# Mutating a nanobody against an IrrE N-terminal-like domain-containing protein

The target is an IrrE N-terminal-like domain-containing protein from Oscillospiraceae.

Target sequence: MDATSLLVELYCQAYADGISVFSRYPVGELGAATIEMNGRYAVFIDDEQFGTAADELCALAHECGHVHTGATHAVASPYDLIERHEYRADRWAIHQLLPPERLQKALGSGGECWQLAEELGLPQHFICKAIDLYRAEGRLQ

Starting nanobody, numbered sequentially along the chain: QVQLVESGGGLVQAGGSLRLSCAASGSTSGFLKMGWYRQAPGKQRELVAAIVGEGAIVYADSVKGRFTLSRDNAKNTVYLQMNSLKPEDTAVYYCNVIGNGEYWGQGTQVTVSS

Here is the predicted structure of the unmutated complex.
Amino acid sequence: MDATSLLVELYCQAYADGISVFSRYPVGELGAATIEMNGRYAVFIDDEQFGTAADELCALAHECGHVHTGATHAVASPYDLIERHEYRADRWAIHQLLPPERLQKALGSGGECWQLAEELGLPQHFICKAIDLYRAEGRLQ
Amino acid sequence: QVQLVESGGGLVQAGGSLRLSCAASGSTSGFLKMGWYRQAPGKQRELVAAIVGEGAIVYADSVKGRFTLSRDNAKNTVYLQMNSLKPEDTAVYYCNVIGNGEYWGQGTQVTVSS
Repeated sequence: MDATSLLVELYCQAYADGISVFSRYPVGELGAATIEMNGRYAVFIDDEQFGTAADELCALAHECGHVHTGATHAVASPYDLIERHEYRADRWAIHQLLPPERLQKALGSGGECWQLAEELGLPQHFICKAIDLYRAEGRLQ
Repeated sequence: QVQLVESGGGLVQAGGSLRLSCAASGSTSGFLKMGWYRQAPGKQRELVAAIVGEGAIVYADSVKGRFTLSRDNAKNTVYLQMNSLKPEDTAVYYCNVIGNGEYWGQGTQVTVSS
């Protein structure tokens, strides 16, 4: 399934999960943000800041990761808490979009992150994060 | 339960424009997804553009910036404005709606000549 179809599916899943998603919303330099108020989650995404469906897909999955792990930030959150929250959101997004079996199969063909990115239809940076995560978790051979 | 009526296809020269319409008839306006797919001869059907929930819009990379999806909730109608058309856009375009079930239009041919 290509990134565009996965993006639609992820938006559909977010709405089914009760997450309020506001697209085409300017959220400054980050392009996307997650806010929790009164036990409800809202995701804001400025889709104009993402050049491809694959980039937007990863951004949305990251924000949904904040919702699913409960790892949201206050504006003045300490830097080390922000790092842990970002790690949890990234981990959730990686497991969601690129299960270790799918990455392992692609690695069996060999290649660098950029080659895997072309094969898998996901951004190079995301592939590199996924490799690092799964190696640290002992999920790659 | 839901009937989809597509219109607006046809033959156009490269660089031209077309506007596709898909009107959903039925008792509900609570659709989760409304959008357009296309299928060129010998190719798999691919997503062109979809609107999800309250208004999240997704475009295929190949059409982003040239196509605009919009919705008229009062008429349960979704529109695809196709500008700067290329021969590669030649395909049968299908309206797709997801609500209590999944529904497809009959397809409308778009042919872009060079």

Every structure and every change in binding described here is a prediction, and none is a measurement.

## The binder's CDR2 and CDR1 loops

What happens when the binder's CDR2 takes two conservative mutations, glutamate 54 to aspartate and isoleucine 57 to leucine? The variant ranks about level with the starting design, which remains the baseline. Either acid at position 54 only grazes the target's Tyr15, and leucine lies against the target's Arg24 as isoleucine does. Both the chemistry and the contacts stay much the same.

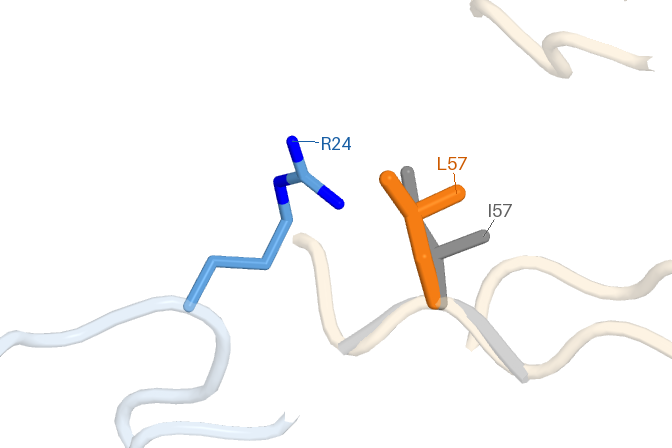
Isoleucine 57 to leucine beside the target's Arg24, with the old side chain in gray, the new one in orange and the target in blue. Throughout, dashed lines are the polar contacts of just the one model drawn; only those that persist from model to model count as bonds in the text.

How does glycine 53 to proline, also in CDR2, fare? It is predicted to bind better and becomes the baseline. Glycine hardly reaches the target's Tyr15, whereas the proline ring rests on both Cys12 and Tyr15 of the target helix. The binder's Val52 also gains contact with target Val8, and its Glu54 forms a hydrogen bond to the backbone of target Val21. Proline probably helps by adding nonpolar surface and restraining the loop.

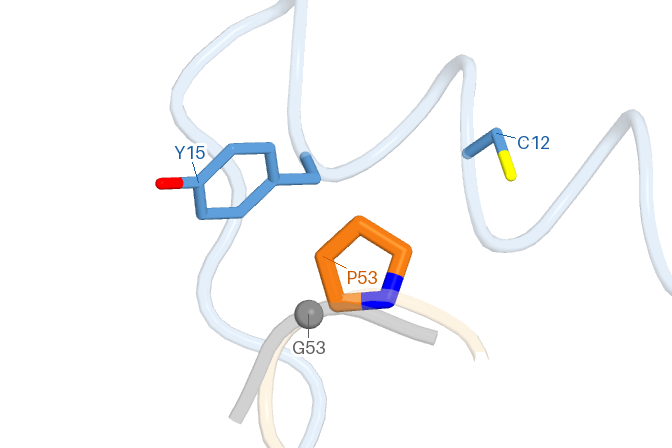
Glycine 53 to proline, with the target's Cys12 and Tyr15.

With Pro53 in place, what comes of phenylalanine 31 to methionine in CDR1 plus alanine 56 to glycine in CDR2? The ranking is essentially unchanged, and neither is kept. Position 31 has no lasting contact with the target either way. Ala56 sits against target Tyr11, while Gly56 merely brushes target Ser23. The binder also loses Val52's contact with target Cys12 and Glu54's hydrogen bond, so neither seems indispensable here.

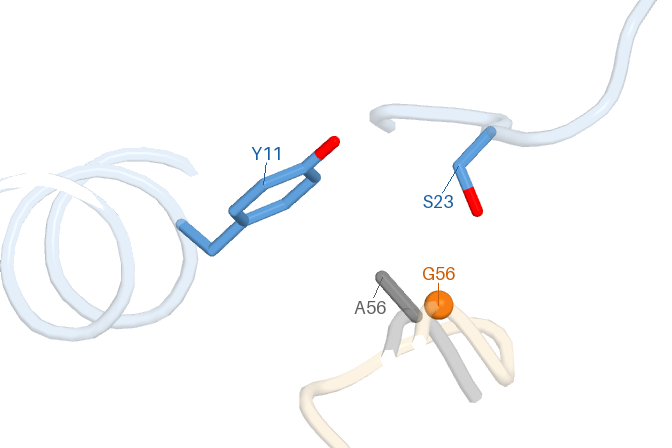
Alanine 56 to glycine, with the target's Tyr11 and Ser23.

## Along the target helix

What if valine 52 to alanine shortens a CDR2 side chain? This variant ranks far lower and is dropped. Val52 nestles against the target's Val8, Tyr11 and Cys12, but with alanine the binder cannot be placed reliably on the target. Valine's branched side chain likely covers a nonpolar patch that a single methyl group leaves exposed.

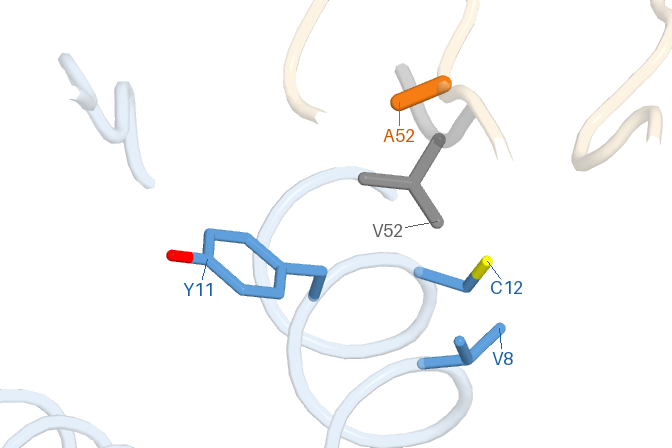
Valine 52 to alanine, overlaid on the baseline pose, with the target's Val8, Tyr11 and Cys12.

What does alanine 56 to proline do to this baseline? Predicted binding is far worse, so the baseline stands. Alanine contacts the target's Tyr11, and the proline variant yields no trustworthy complex to compare with it. Proline restricts the backbone and removes an amide hydrogen, which may not suit the loop in this setting.

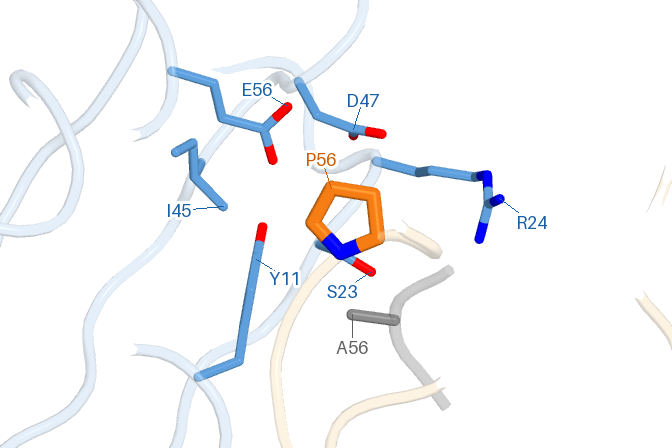
Alanine 56 to proline, overlaid on the baseline pose, with target residues including Tyr11, Ser23 and Asp47.

How does the binder respond to lysine 33 to threonine in CDR1? It scores about the same, and the variant is not adopted. The long lysine leans on the target's Val8, while the shorter threonine only skims that residue and Cys12. Binder Val52 also loses contact with target Cys12. Lysine's reach and charge appear to be dispensable.

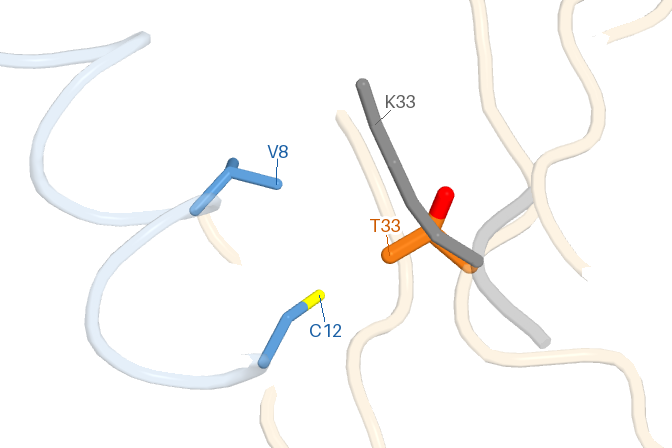
Lysine 33 to threonine, with the target's Val8 and Cys12.

Where do proline 53 to leucine and glutamate 54 to valine leave the design? It is far inferior by the score, and both mutations are discarded. In the baseline, Pro53 meets the target's Cys12 and Tyr15, while Glu54 lies against target Tyr15 and Ser20 and bonds to the Val21 backbone. The variant has no dependable modelled position. Losing the rigid ring, the hydrogen-bonding carboxylate or both could be responsible.

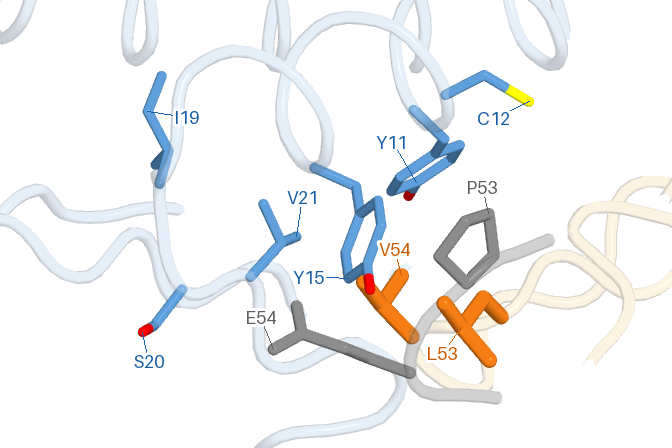
Proline 53 to leucine and glutamate 54 to valine, with target residues including Cys12, Tyr15, Ser20 and Val21.

## Near the target's Ser23 and Arg24

What is the effect of isoleucine 57 to aspartate, which adds a negative charge to CDR2? The variant ranks lower and is set aside. Isoleucine makes only glancing contact with the target's Arg24, and aspartate forms a salt bridge with it. Binder Glu54 loses its hydrogen bond, but the Gly56 variant lost it without penalty, so the contacts do not fully explain the result. Perhaps the salt bridge fails to repay the cost of stripping water from two charges.

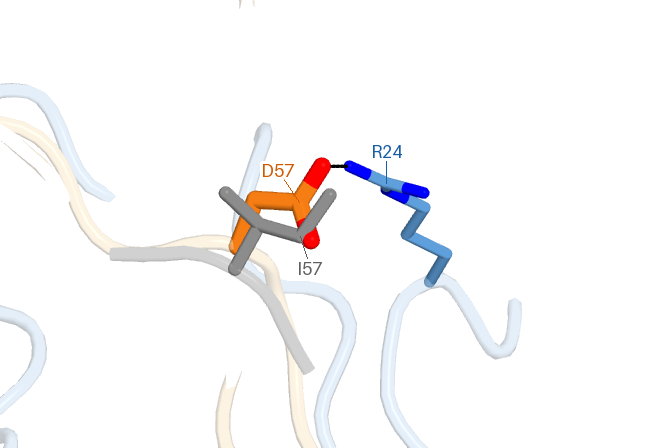
Isoleucine 57 to aspartate, with the target's Arg24.

What happens when lysine 33 to threonine and alanine 56 to proline are made together? The pair is superior by the score, and both mutations join Pro53 in the new baseline. Pro56 keeps alanine's contact with the target's Tyr11 and extends to its Ser23 and Asp47. Thr33 again touches target Val8 and Cys12 only lightly, and binder Val52 again parts from Cys12.

Separately, the threonine makes little difference and the proline ranks far lower, so the gain belongs to the combination. A smaller residue at 33 may let the stiffened CDR2 settle onto the target, although the contacts do not establish this.

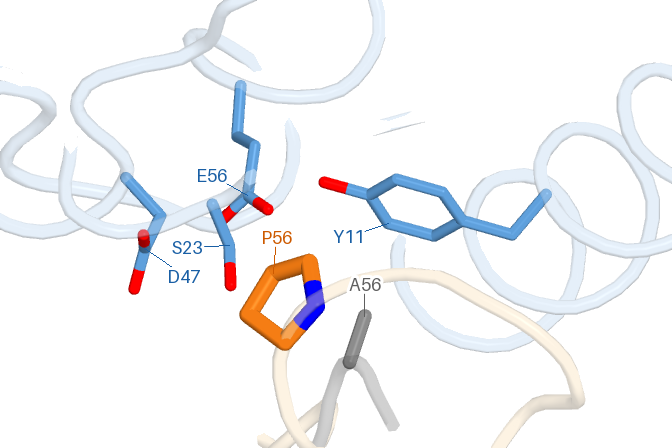
Alanine 56 to proline, with the target's Tyr11, Ser23, Asp47 and Glu56.

## Position 54 and the rest of CDR2

How does a charge reversal, glutamate 54 to arginine, affect this baseline? The variant is predicted to bind far worse, and glutamate stays. Glu54 rests on the target's Tyr15 and hydrogen bonds to its Val21 backbone, while arginine finds no consistent partner. A carboxylate can accept a hydrogen bond from a backbone amide, and the longer, hydrogen-donating arginine presumably cannot occupy the same spot.

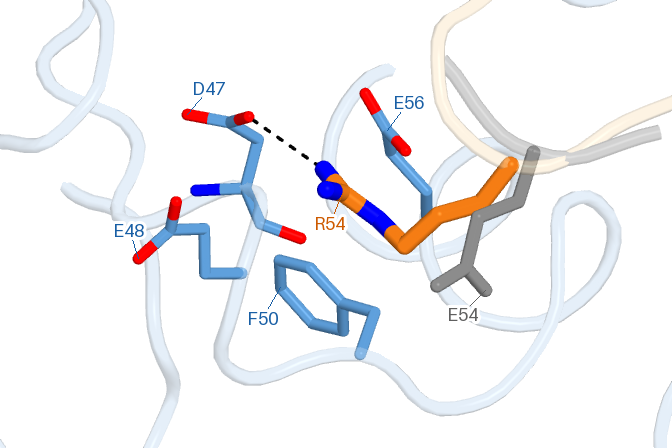
Glutamate 54 to arginine, with the baseline binder overlaid on the variant's pose and the target's Asp47, Glu48, Phe50 and Glu56.

What about trimming two side chains, through threonine 33 to serine and glutamate 54 to glycine? This ranks far lower, and neither mutation is carried forward. Serine keeps threonine's faint contacts with target Val8 and Cys12. Gly54 gives up the target's Tyr15 and Val21, instead using its own backbone to hydrogen bond with target Ser23. That shift makes position 54 the likelier cause, but the paired mutations leave the matter open.

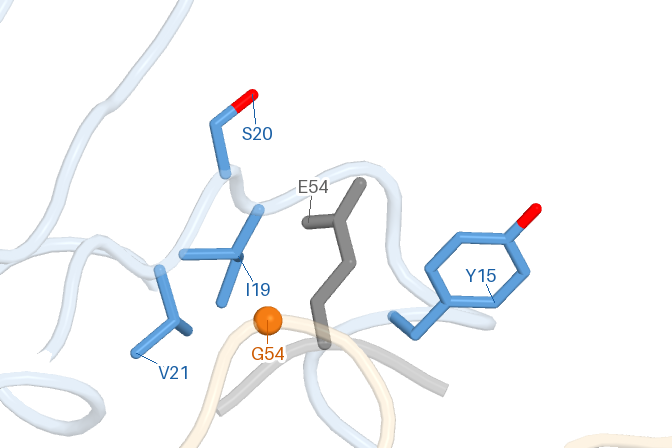
Glutamate 54 to glycine, with the target's Tyr15, Ile19, Ser20 and Val21.

What follows from valine 58 to lysine, at the end of CDR2? By the score it is far inferior, so valine is retained. Val58 fits against the target's Leu7, Val8 and Tyr11, and the lysine variant has no convincing docked arrangement. A long, charged side chain is probably costly to bury against so hydrophobic a patch.

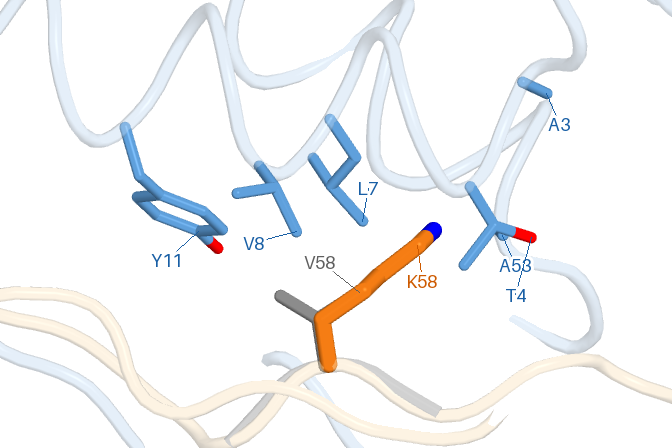
Valine 58 to lysine, overlaid on the baseline pose, with target residues including Leu7, Val8 and Tyr11.

How do valine 52 to leucine and glutamate 54 to asparagine work as a pair? Predicted binding is far worse, and the baseline holds. Leu52 contacts the target's Tyr11 and Cys12 where valine contacts Val8 and Tyr11. Asn54 stays on target Tyr15 but lacks the bond to Val21. Binder Pro53 loses target Cys12 and binder Pro56 loses target Asp47, whose backbone now bonds to the binder's framework Lys64. The loop seems to sit differently, and either mutation could be the reason.

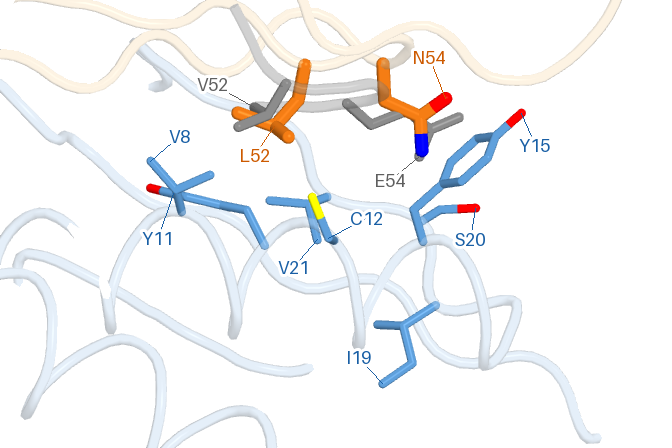
Valine 52 to leucine and glutamate 54 to asparagine, with target residues including Val8, Tyr11, Cys12, Tyr15 and Val21.

What if CDR2 gains bulk from glycine 55 to threonine and valine 58 to isoleucine? The variant ranks far below the baseline and is not kept. Gly55 lies just within reach of the target's Tyr11, Val21 and Ser23, and Val58 sits on target Leu7, Val8 and Tyr11. After the mutations, the binder's placement is uncertain. Threonine may resist a backbone shape that glycine allows, or isoleucine may crowd the helix.

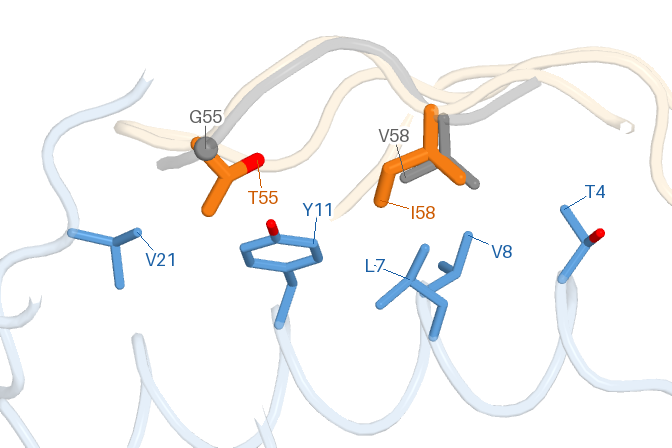
Glycine 55 to threonine and valine 58 to isoleucine, with the target's Thr4, Leu7, Val8, Tyr11 and Val21.

How do two neutral, polar replacements fare, proline 53 to serine and glutamate 54 to glutamine? The variant is predicted to bind worse, leaving the baseline in place. Ser53 does not sustain proline's contacts with target Cys12 and Tyr15, and Gln54 keeps Tyr15 without the bond to target Val21. Binder Val52 trades target Val8 for Cys12, while target Asp47 loses binder Pro56 and gains a backbone hydrogen bond with binder Lys64. Given proline's earlier benefit, its removal plausibly contributes, though glutamine may too.

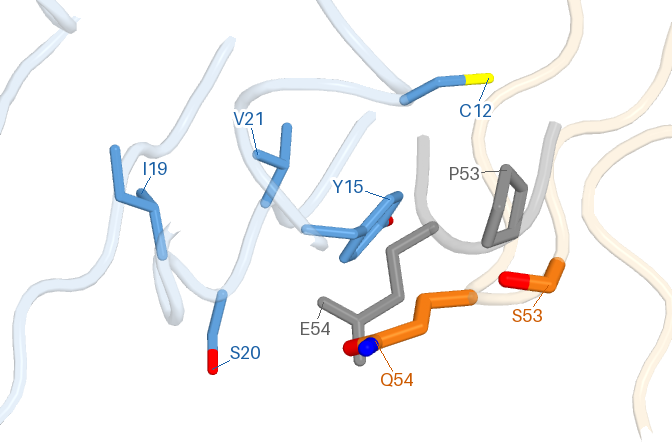
Proline 53 to serine and glutamate 54 to glutamine, with target residues including Cys12, Tyr15 and Val21.

What results from valine 52 to alanine combined with glutamate 54 to glycine? The variant ranks far lower and is passed over. In the baseline, Val52 covers target Val8 and Tyr11, and Glu54 engages target Tyr15 and Val21. With both cut back, no reliable complex emerges. Ala52 alone ranks far below an earlier baseline, so lost nonpolar contact is a reasonable partial explanation.

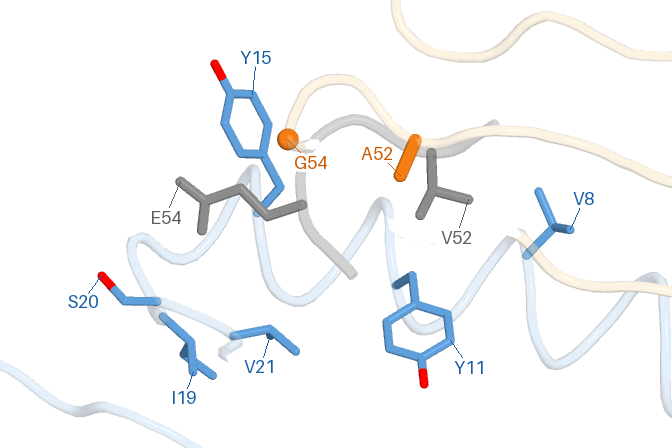
Valine 52 to alanine and glutamate 54 to glycine, overlaid on the baseline pose, with target residues including Val8, Tyr11, Tyr15 and Val21.

## The whole interface

The best design carries lysine 33 to threonine, glycine 53 to proline and alanine 56 to proline. It ranks far higher than the starting nanobody, and its interface is predicted with moderate confidence.

Its sequence: QVQLVESGGGLVQAGGSLRLSCAASGSTSGFLTMGWYRQAPGKQRELVAAIVPEGPIVYADSVKGRFTLSRDNAKNTVYLQMNSLKPEDTAVYYCNVIGNGEYWGQGTQVTVSS

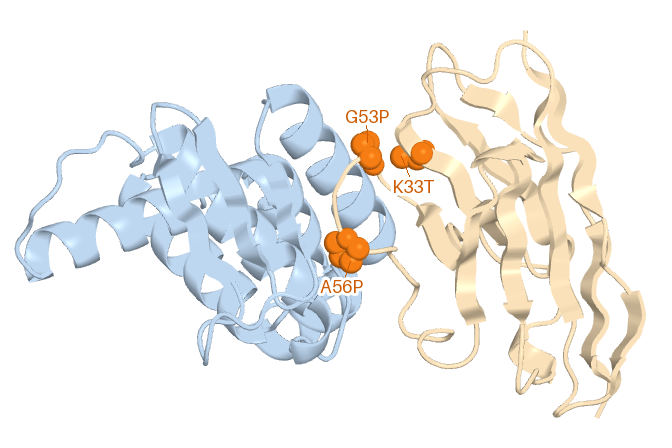
The whole final complex, with the target in pale blue, the binder in pale orange and the side chains that differ from the start as orange spheres.

The predictions favor a binder that covers the target helix with compact, nonpolar side chains. In CDR2, that means Val58 on the target's Leu7, Val8 and Tyr11, Val52 on its Val8 and Tyr11, and Pro53 on its Cys12 and Tyr15. Binder Pro56 spans target Tyr11, Ser23 and Asp47, but is favored with Thr33 and disfavored with Lys33. At binder position 54, the preferred side chain is glutamate, which can lie on target Tyr15 while bonding to the Val21 backbone. Aspartate is tolerated there in the starting design but is untested beside Pro53.

Around this core, the binder's Leu32 meets target Cys12, its Leu47 meets target Thr4 and Val8, and its Asp61 contacts target Thr52 and bonds to the Ala53 backbone. Binder Glu46 sits near the like-charged target Asp2. No variant tests these positions.

The predictions argue against shrinking binder position 52, placing a positive charge at 54 or 58, or adding an acid at 57 just to make a salt bridge. With less certainty about the individual causes, they also disfavor the paired mutations that replace Pro53 or enlarge positions 52, 55 and 58.